# Nanobody variants against a DUF1330 protein

The target is a bacterial DUF1330 domain-containing protein.

Target sequence: MAIDPQEDAINALLDLPEDQPIILMNLLRFNEGGEKTYEEYVRHCKVHGPRFGVEFVYLGKGGYAMVAEDGQAWDAVWIVRYPNSKQFFALLHDADFKSGFHLRGDSLQEAVLQVTTPWDI

Starting nanobody, numbered sequentially along the chain: EVQLVESGGGLVQAGGSLRLFCAASGFTFSSYGFAWLRQAPGKRREWVATIGNDGDTEYADSVKDRFTISRDNAKNTVSLQMNSLKPEDTAIYFCARSLFPGLYLPGGFYVYWGQGTQVTVSS

All structures and binding outcomes here are computed predictions, not measurements.

## Along the CDR3 loop

What do L105F and F109N do together in the nanobody's CDR3?

Prediction: The variant is predicted to bind more weakly. Originally, Leu105 rests against target Leu92, Lys98 and Phe101, and Phe109 against target Asp4, Pro5 and Phe101. The variant has no reliable placement. Crowding at 105 or lost hydrophobic surface at 109 could be responsible. The start remains the working design.

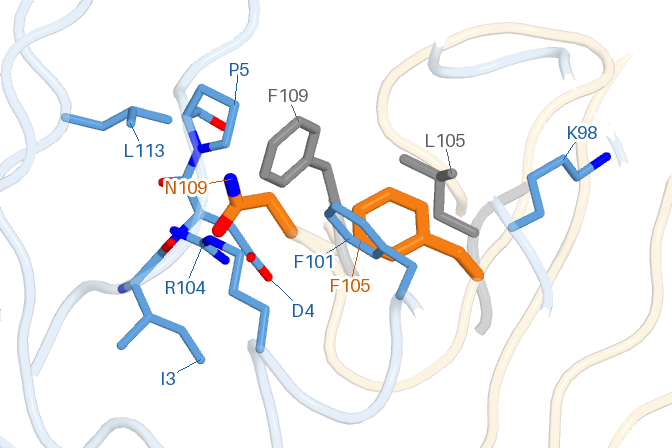
L105F and F109N overlaid on the earlier pose near target Asp4, Pro5, Lys98 and Phe101, with old side chains gray, new ones orange and target residues blue. Only one of the repeated predictions is pictured each time, with dashes for its possible hydrogen bonds; the text counts only contacts that most of the models share.

What about Y104E?

Prediction: Predicted affinity holds about level. Tyr104 lies against target Lys98, which glutamate only grazes despite its opposite charge. The ring seems dispensable, but the edit is not kept.

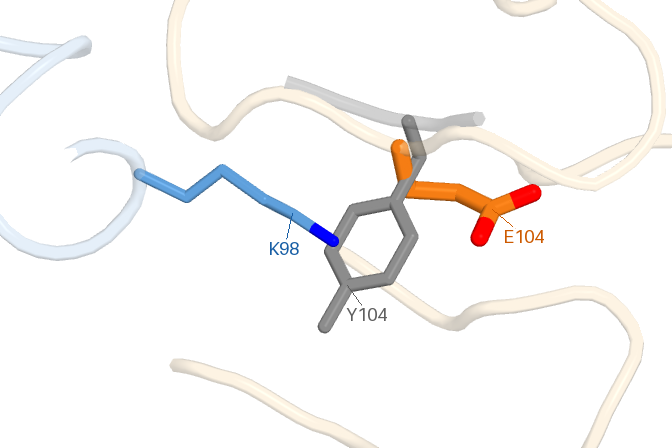
Y104E beside target Lys98.

How does Y104D fare with G108H?

Prediction: Predicted affinity falls. Tyr104 contacts target Lys98 and Gly108 brushes target Asp4 and Phe101, but the variant's pose is uncertain. Since 104 tolerates glutamate, histidine's bulk is the likelier cause, though neither edit is tested alone.

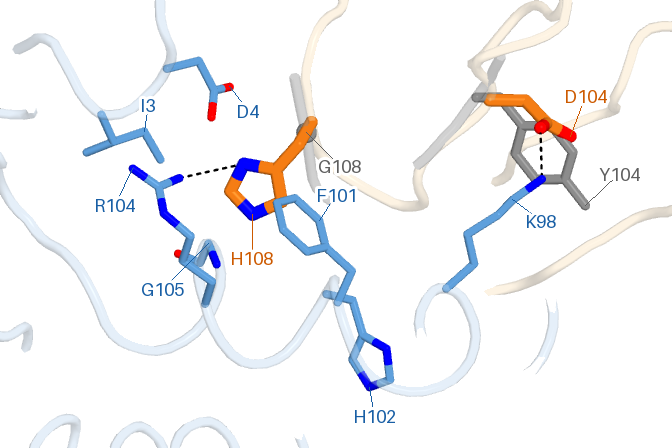
Y104D and G108H near target Asp4, Lys98 and Phe101.

What follows from R97L with Y110R?

Prediction: This pair is predicted to bind more weakly. Before the edits, Arg97 skims target Glu7, and the Tyr110 backbone hydrogen-bonds to target Asp4. Afterward, no dependable complex emerges. Relocating a positive charge near these acids may matter, as may losing the ring.

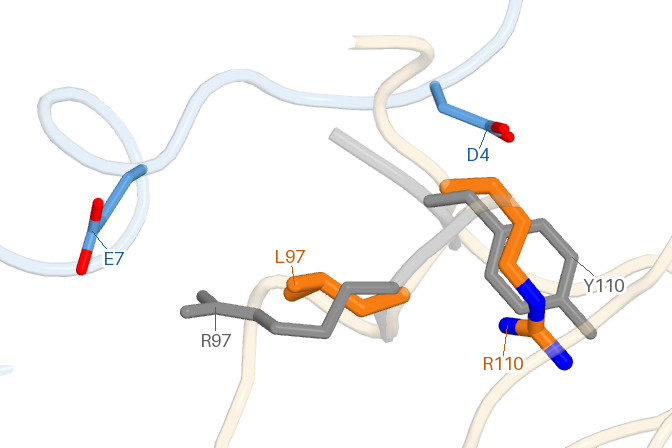
R97L and Y110R overlaid on the earlier pose near target Asp4 and Glu7.

What does G108W do?

Prediction: Predicted affinity falls. Gly108 sits just within reach of target Asp4 and Phe101, and the tryptophan variant cannot be placed with confidence. There may be too little room for an indole ring.

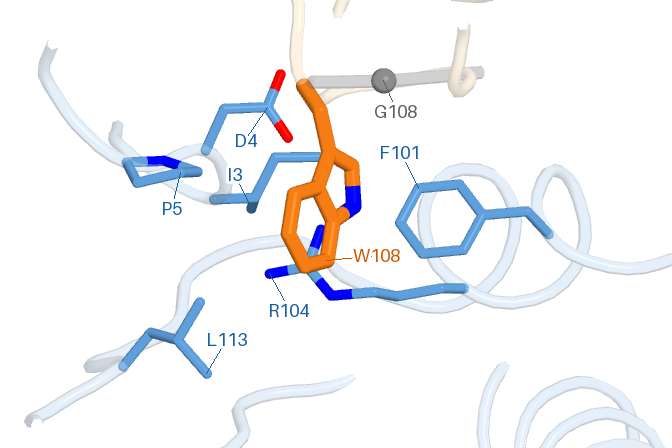
G108W overlaid on the earlier pose near target Asp4 and Phe101.

And P106T?

Prediction: The nanobody is predicted to bind more weakly. Pro106 shares a backbone-to-backbone hydrogen bond with target His102, whereas threonine leaves the pose unresolved. Proline's ring restricts the backbone and may hold it in position for that bond.

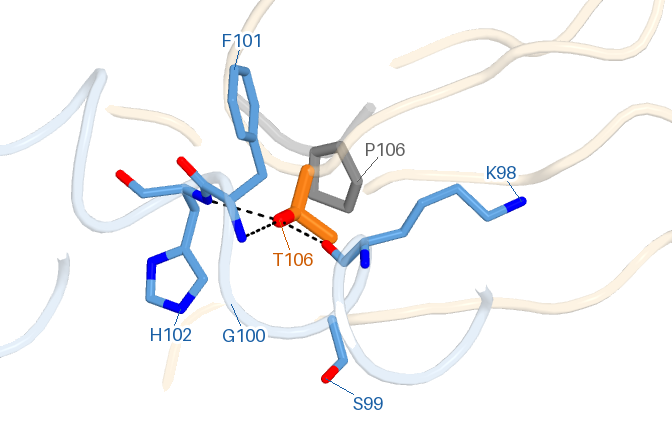
P106T near target Lys98, Phe101 and His102.

How does Y112D compare?

Prediction: Predicted affinity is essentially unchanged. Tyr112 hardly reaches target Glu7, and aspartate makes no consistent contact, suggesting a peripheral position. The working design keeps tyrosine.

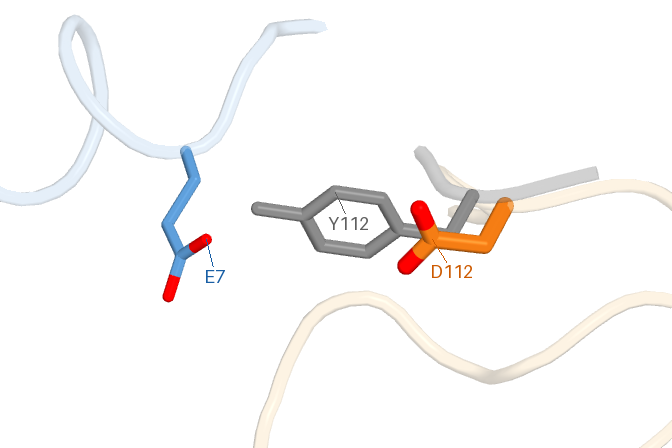
Y112D beside target Glu7.

What happens with L103N and Y112F?

Prediction: Predicted affinity falls. Leu103 leans on target Leu92 and His93, while Tyr112 is marginal; the variant has no trustworthy pose. Because 112 tolerates aspartate, the polar replacement for Leu103 is the stronger suspect.

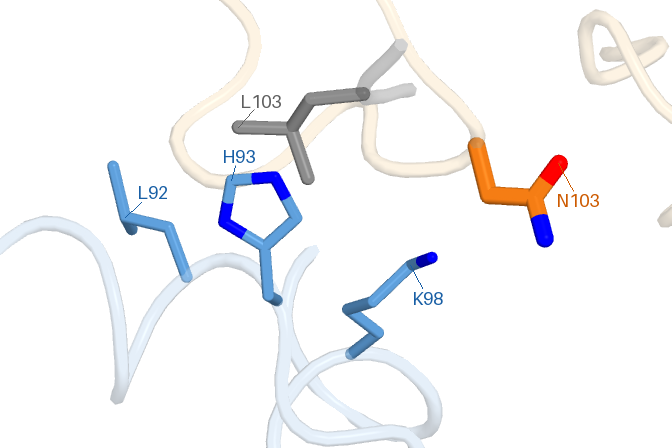
L103N overlaid on the earlier pose near target Leu92 and His93.

What is the effect of G108M?

Prediction: It is predicted to bind more weakly. Glycine's light contact with target Asp4 and Phe101 gives way to an uncertain placement. Even a flexible side chain fares poorly, so the loop may need glycine's small size or backbone freedom.

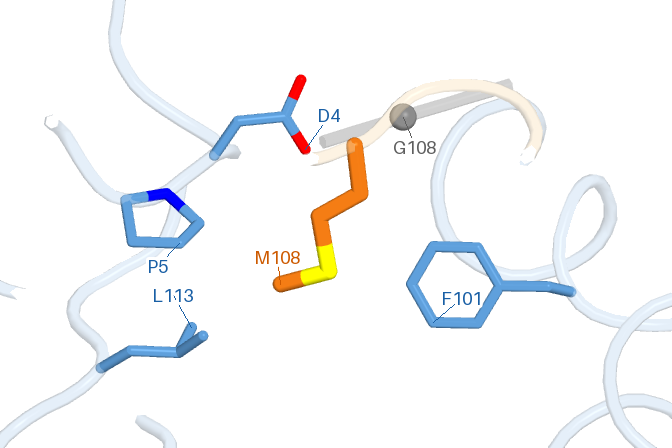
G108M near target Asp4, Pro5 and Phe101.

## Around target Pro5, Ile10 and Leu92

What does F109W do?

Prediction: Predicted affinity rises. Tryptophan keeps phenylalanine's contacts with target Asp4, Pro5 and Phe101 and extends to Ile10, Phe88 and Leu92, so its larger ring probably fills a hydrophobic hollow more completely. Its backbone takes over the hydrogen bond to target Asp4 from binder Tyr110, and the backbone of binder Gly102 gains one to target His93. F109W enters the working design.

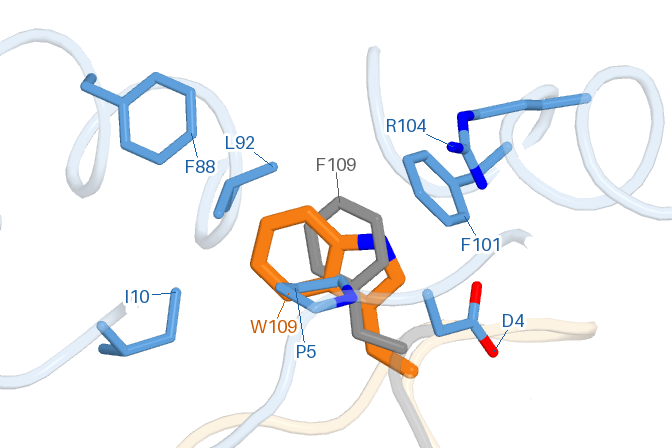
F109W among target Asp4, Pro5, Ile10, Phe88, Leu92 and Phe101.

How do L103I and Y112F fare on this background?

Prediction: Together they are predicted to bind more weakly. Ile103 retains target His93 but loses Leu92, and position 112 makes no lasting contact either way. Binder Leu105 picks up target Lys98, while Trp109 loses its hydrogen bond to target Asp4. Isoleucine branches closer to the backbone and may fit less well, although its effect is not isolated.

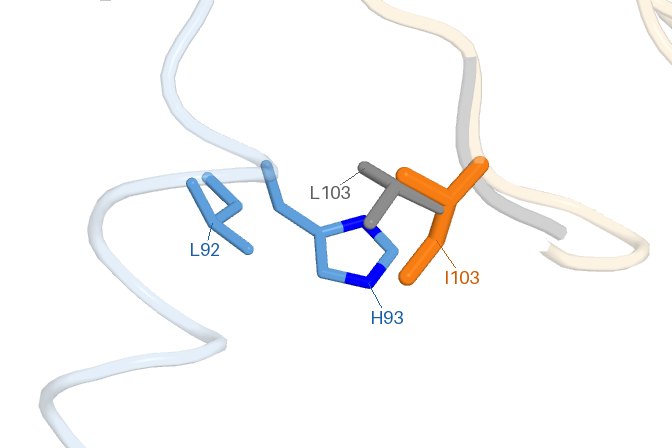
L103I beside target Leu92 and His93.

What about W109Y?

Prediction: Predicted affinity falls sharply. Trp109 spans the target from Asp4 and Pro5 to Phe88, Leu92 and Phe101; tyrosine yields no reliable pose. Its smaller ring probably covers less and brings a hydroxyl into largely nonpolar surroundings.

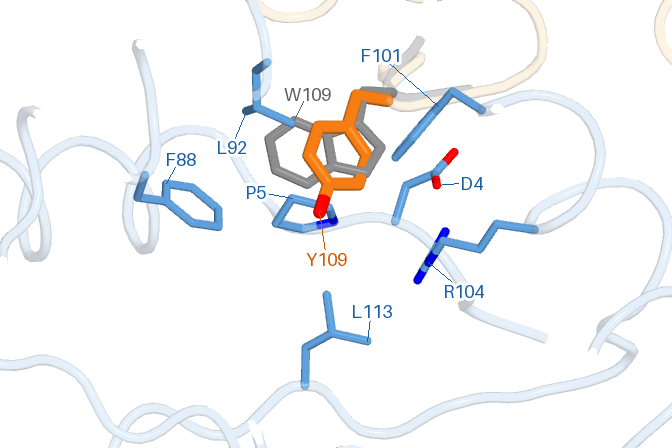
W109Y near target Pro5, Phe88, Leu92 and Phe101.

What comes of L99H?

Prediction: The variant is predicted to bind far more weakly. Leu99 lies along target Pro5, Gln6, Glu7 and Ile10, but with histidine the arrangement is in doubt. A flat, polar ring may suit this surface less than a branched hydrocarbon.

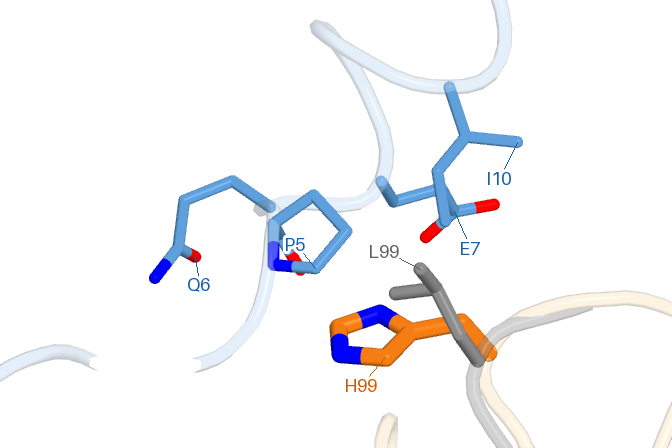
L99H near target Pro5, Gln6, Glu7 and Ile10.

And L99I combined with F100L?

Prediction: The pair is predicted to bind much more tightly. Ile99 keeps target Pro5, Gln6 and Glu7 but drops Ile10, which Leu100 touches just as Phe100 does. These contacts do not explain the gain, and neither edit can be credited alone. Both join F109W in the working design.

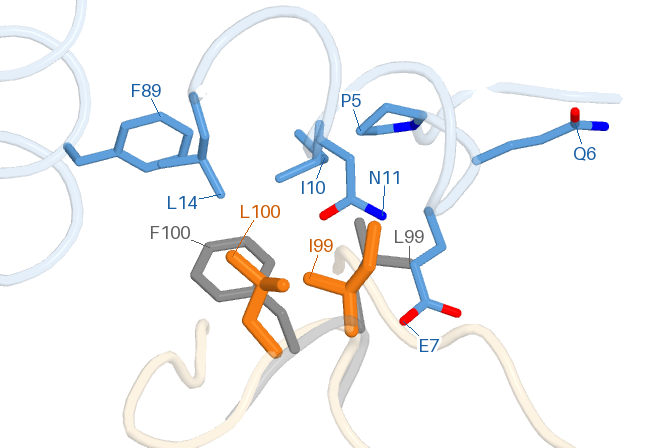
L99I and F100L near target Pro5, Gln6, Glu7 and Ile10.

What do L103N and L105I do together?

Prediction: Predicted affinity falls steeply. Leu103 covers target Phe89, Leu92 and His93, and Leu105 meets target Leu92 and Phe101. The variant cannot be positioned reliably. Added polarity at 103, altered branching at 105, or both may disrupt this hydrophobic cluster.

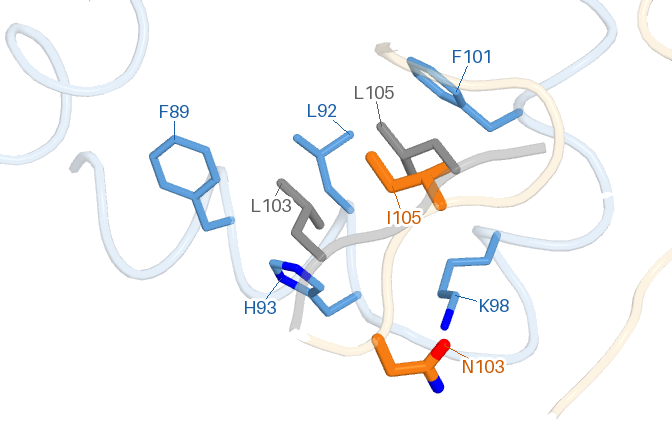
L103N and L105I near target Phe89, Leu92, His93 and Phe101.

How does I99D compare?

Prediction: Predicted affinity falls. Isoleucine sits against target Pro5, Gln6 and Glu7, whereas aspartate merely brushes these and Ile10. Binder Leu105 gains contact with target Lys98, without making up the difference. Aspartate offers less nonpolar surface and may be repelled by target Glu7.

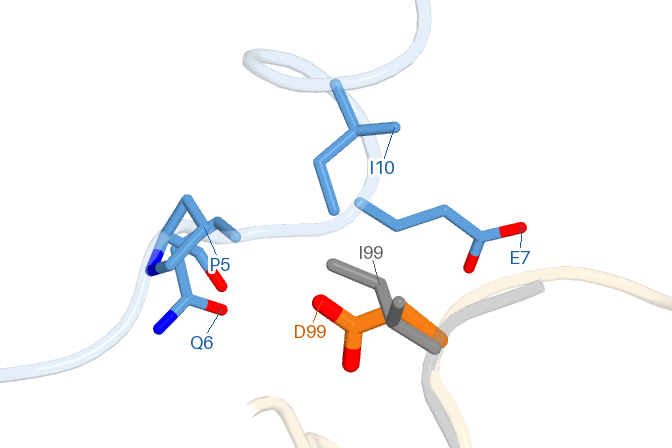
I99D near target Pro5, Gln6, Glu7 and Ile10.

## Around target Lys98, Ser99 and Phe101

What does E58Y do in CDR2?

Prediction: Predicted affinity rises substantially. Glu58 scarcely meets target Ser99, while tyrosine settles against both Lys98 and Ser99. Its ring probably extends the interface by offering a broad surface to lysine's hydrocarbon stem. The working design takes on E58Y.

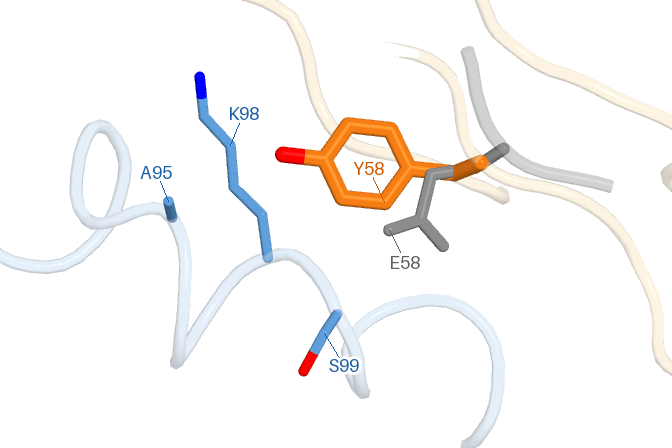
E58Y near target Ala95, Lys98 and Ser99.

What happens with L105K?

Prediction: The nanobody is predicted to bind much more weakly. Lysine preserves leucine's contacts with target Leu92 and Phe101 and adds a hydrogen bond to the Leu92 backbone, but binder Leu103 loses its hold on that residue. Placing a charge among hydrophobic groups probably costs more than the bond returns, and Leu105 stays.

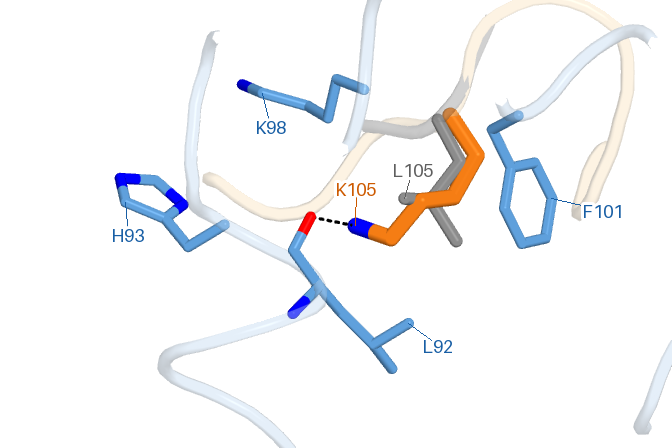
L105K near target Leu92, His93 and Phe101.

## The whole interface

The best design overall carries E58Y, L99I, F100L and F109W. Its interface is modelled with confidence, and it is predicted to bind far more tightly than the start.

Final sequence: EVQLVESGGGLVQAGGSLRLFCAASGFTFSSYGFAWLRQAPGKRREWVATIGNDGDTYYADSVKDRFTISRDNAKNTVSLQMNSLKPEDTAIYFCARSILPGLYLPGGWYVYWGQGTQVTVSS

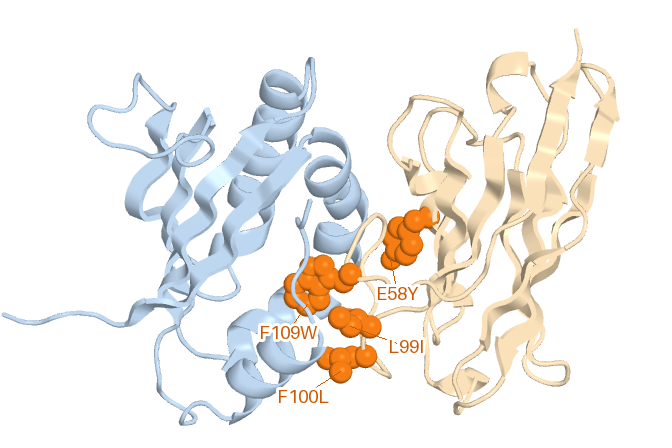
The final complex, with the target pale blue, the binder pale orange and side chains that differ from the start as orange spheres.

The predictions favor a hydrophobic CDR3 secured by backbone hydrogen bonds, from binder Gly102, Pro106 and Trp109 to target His93, His102 and Asp4, respectively. Tryptophan is preferred at 109, where it reaches target Ile10, Phe88, Leu92 and Phe101. Leucines at 103 and 105 gather around target Leu92, and the aliphatic pair Ile99 and Leu100 covers target Glu7 and Ile10. Outside CDR3, tyrosine at 58 suits target Lys98 and Ser99, while framework Arg44 and Trp47, never varied, contact the target at Asn31 and Asp106, and at His102, respectively.

The predictions argue against polar or charged replacements at binder positions 99, 105 and probably 103, smaller rings at 109, bulk in place of Gly108, and threonine in place of Pro106. Positions 104 and 112 appear more forgiving, each accepting an acidic residue with little change in predicted affinity.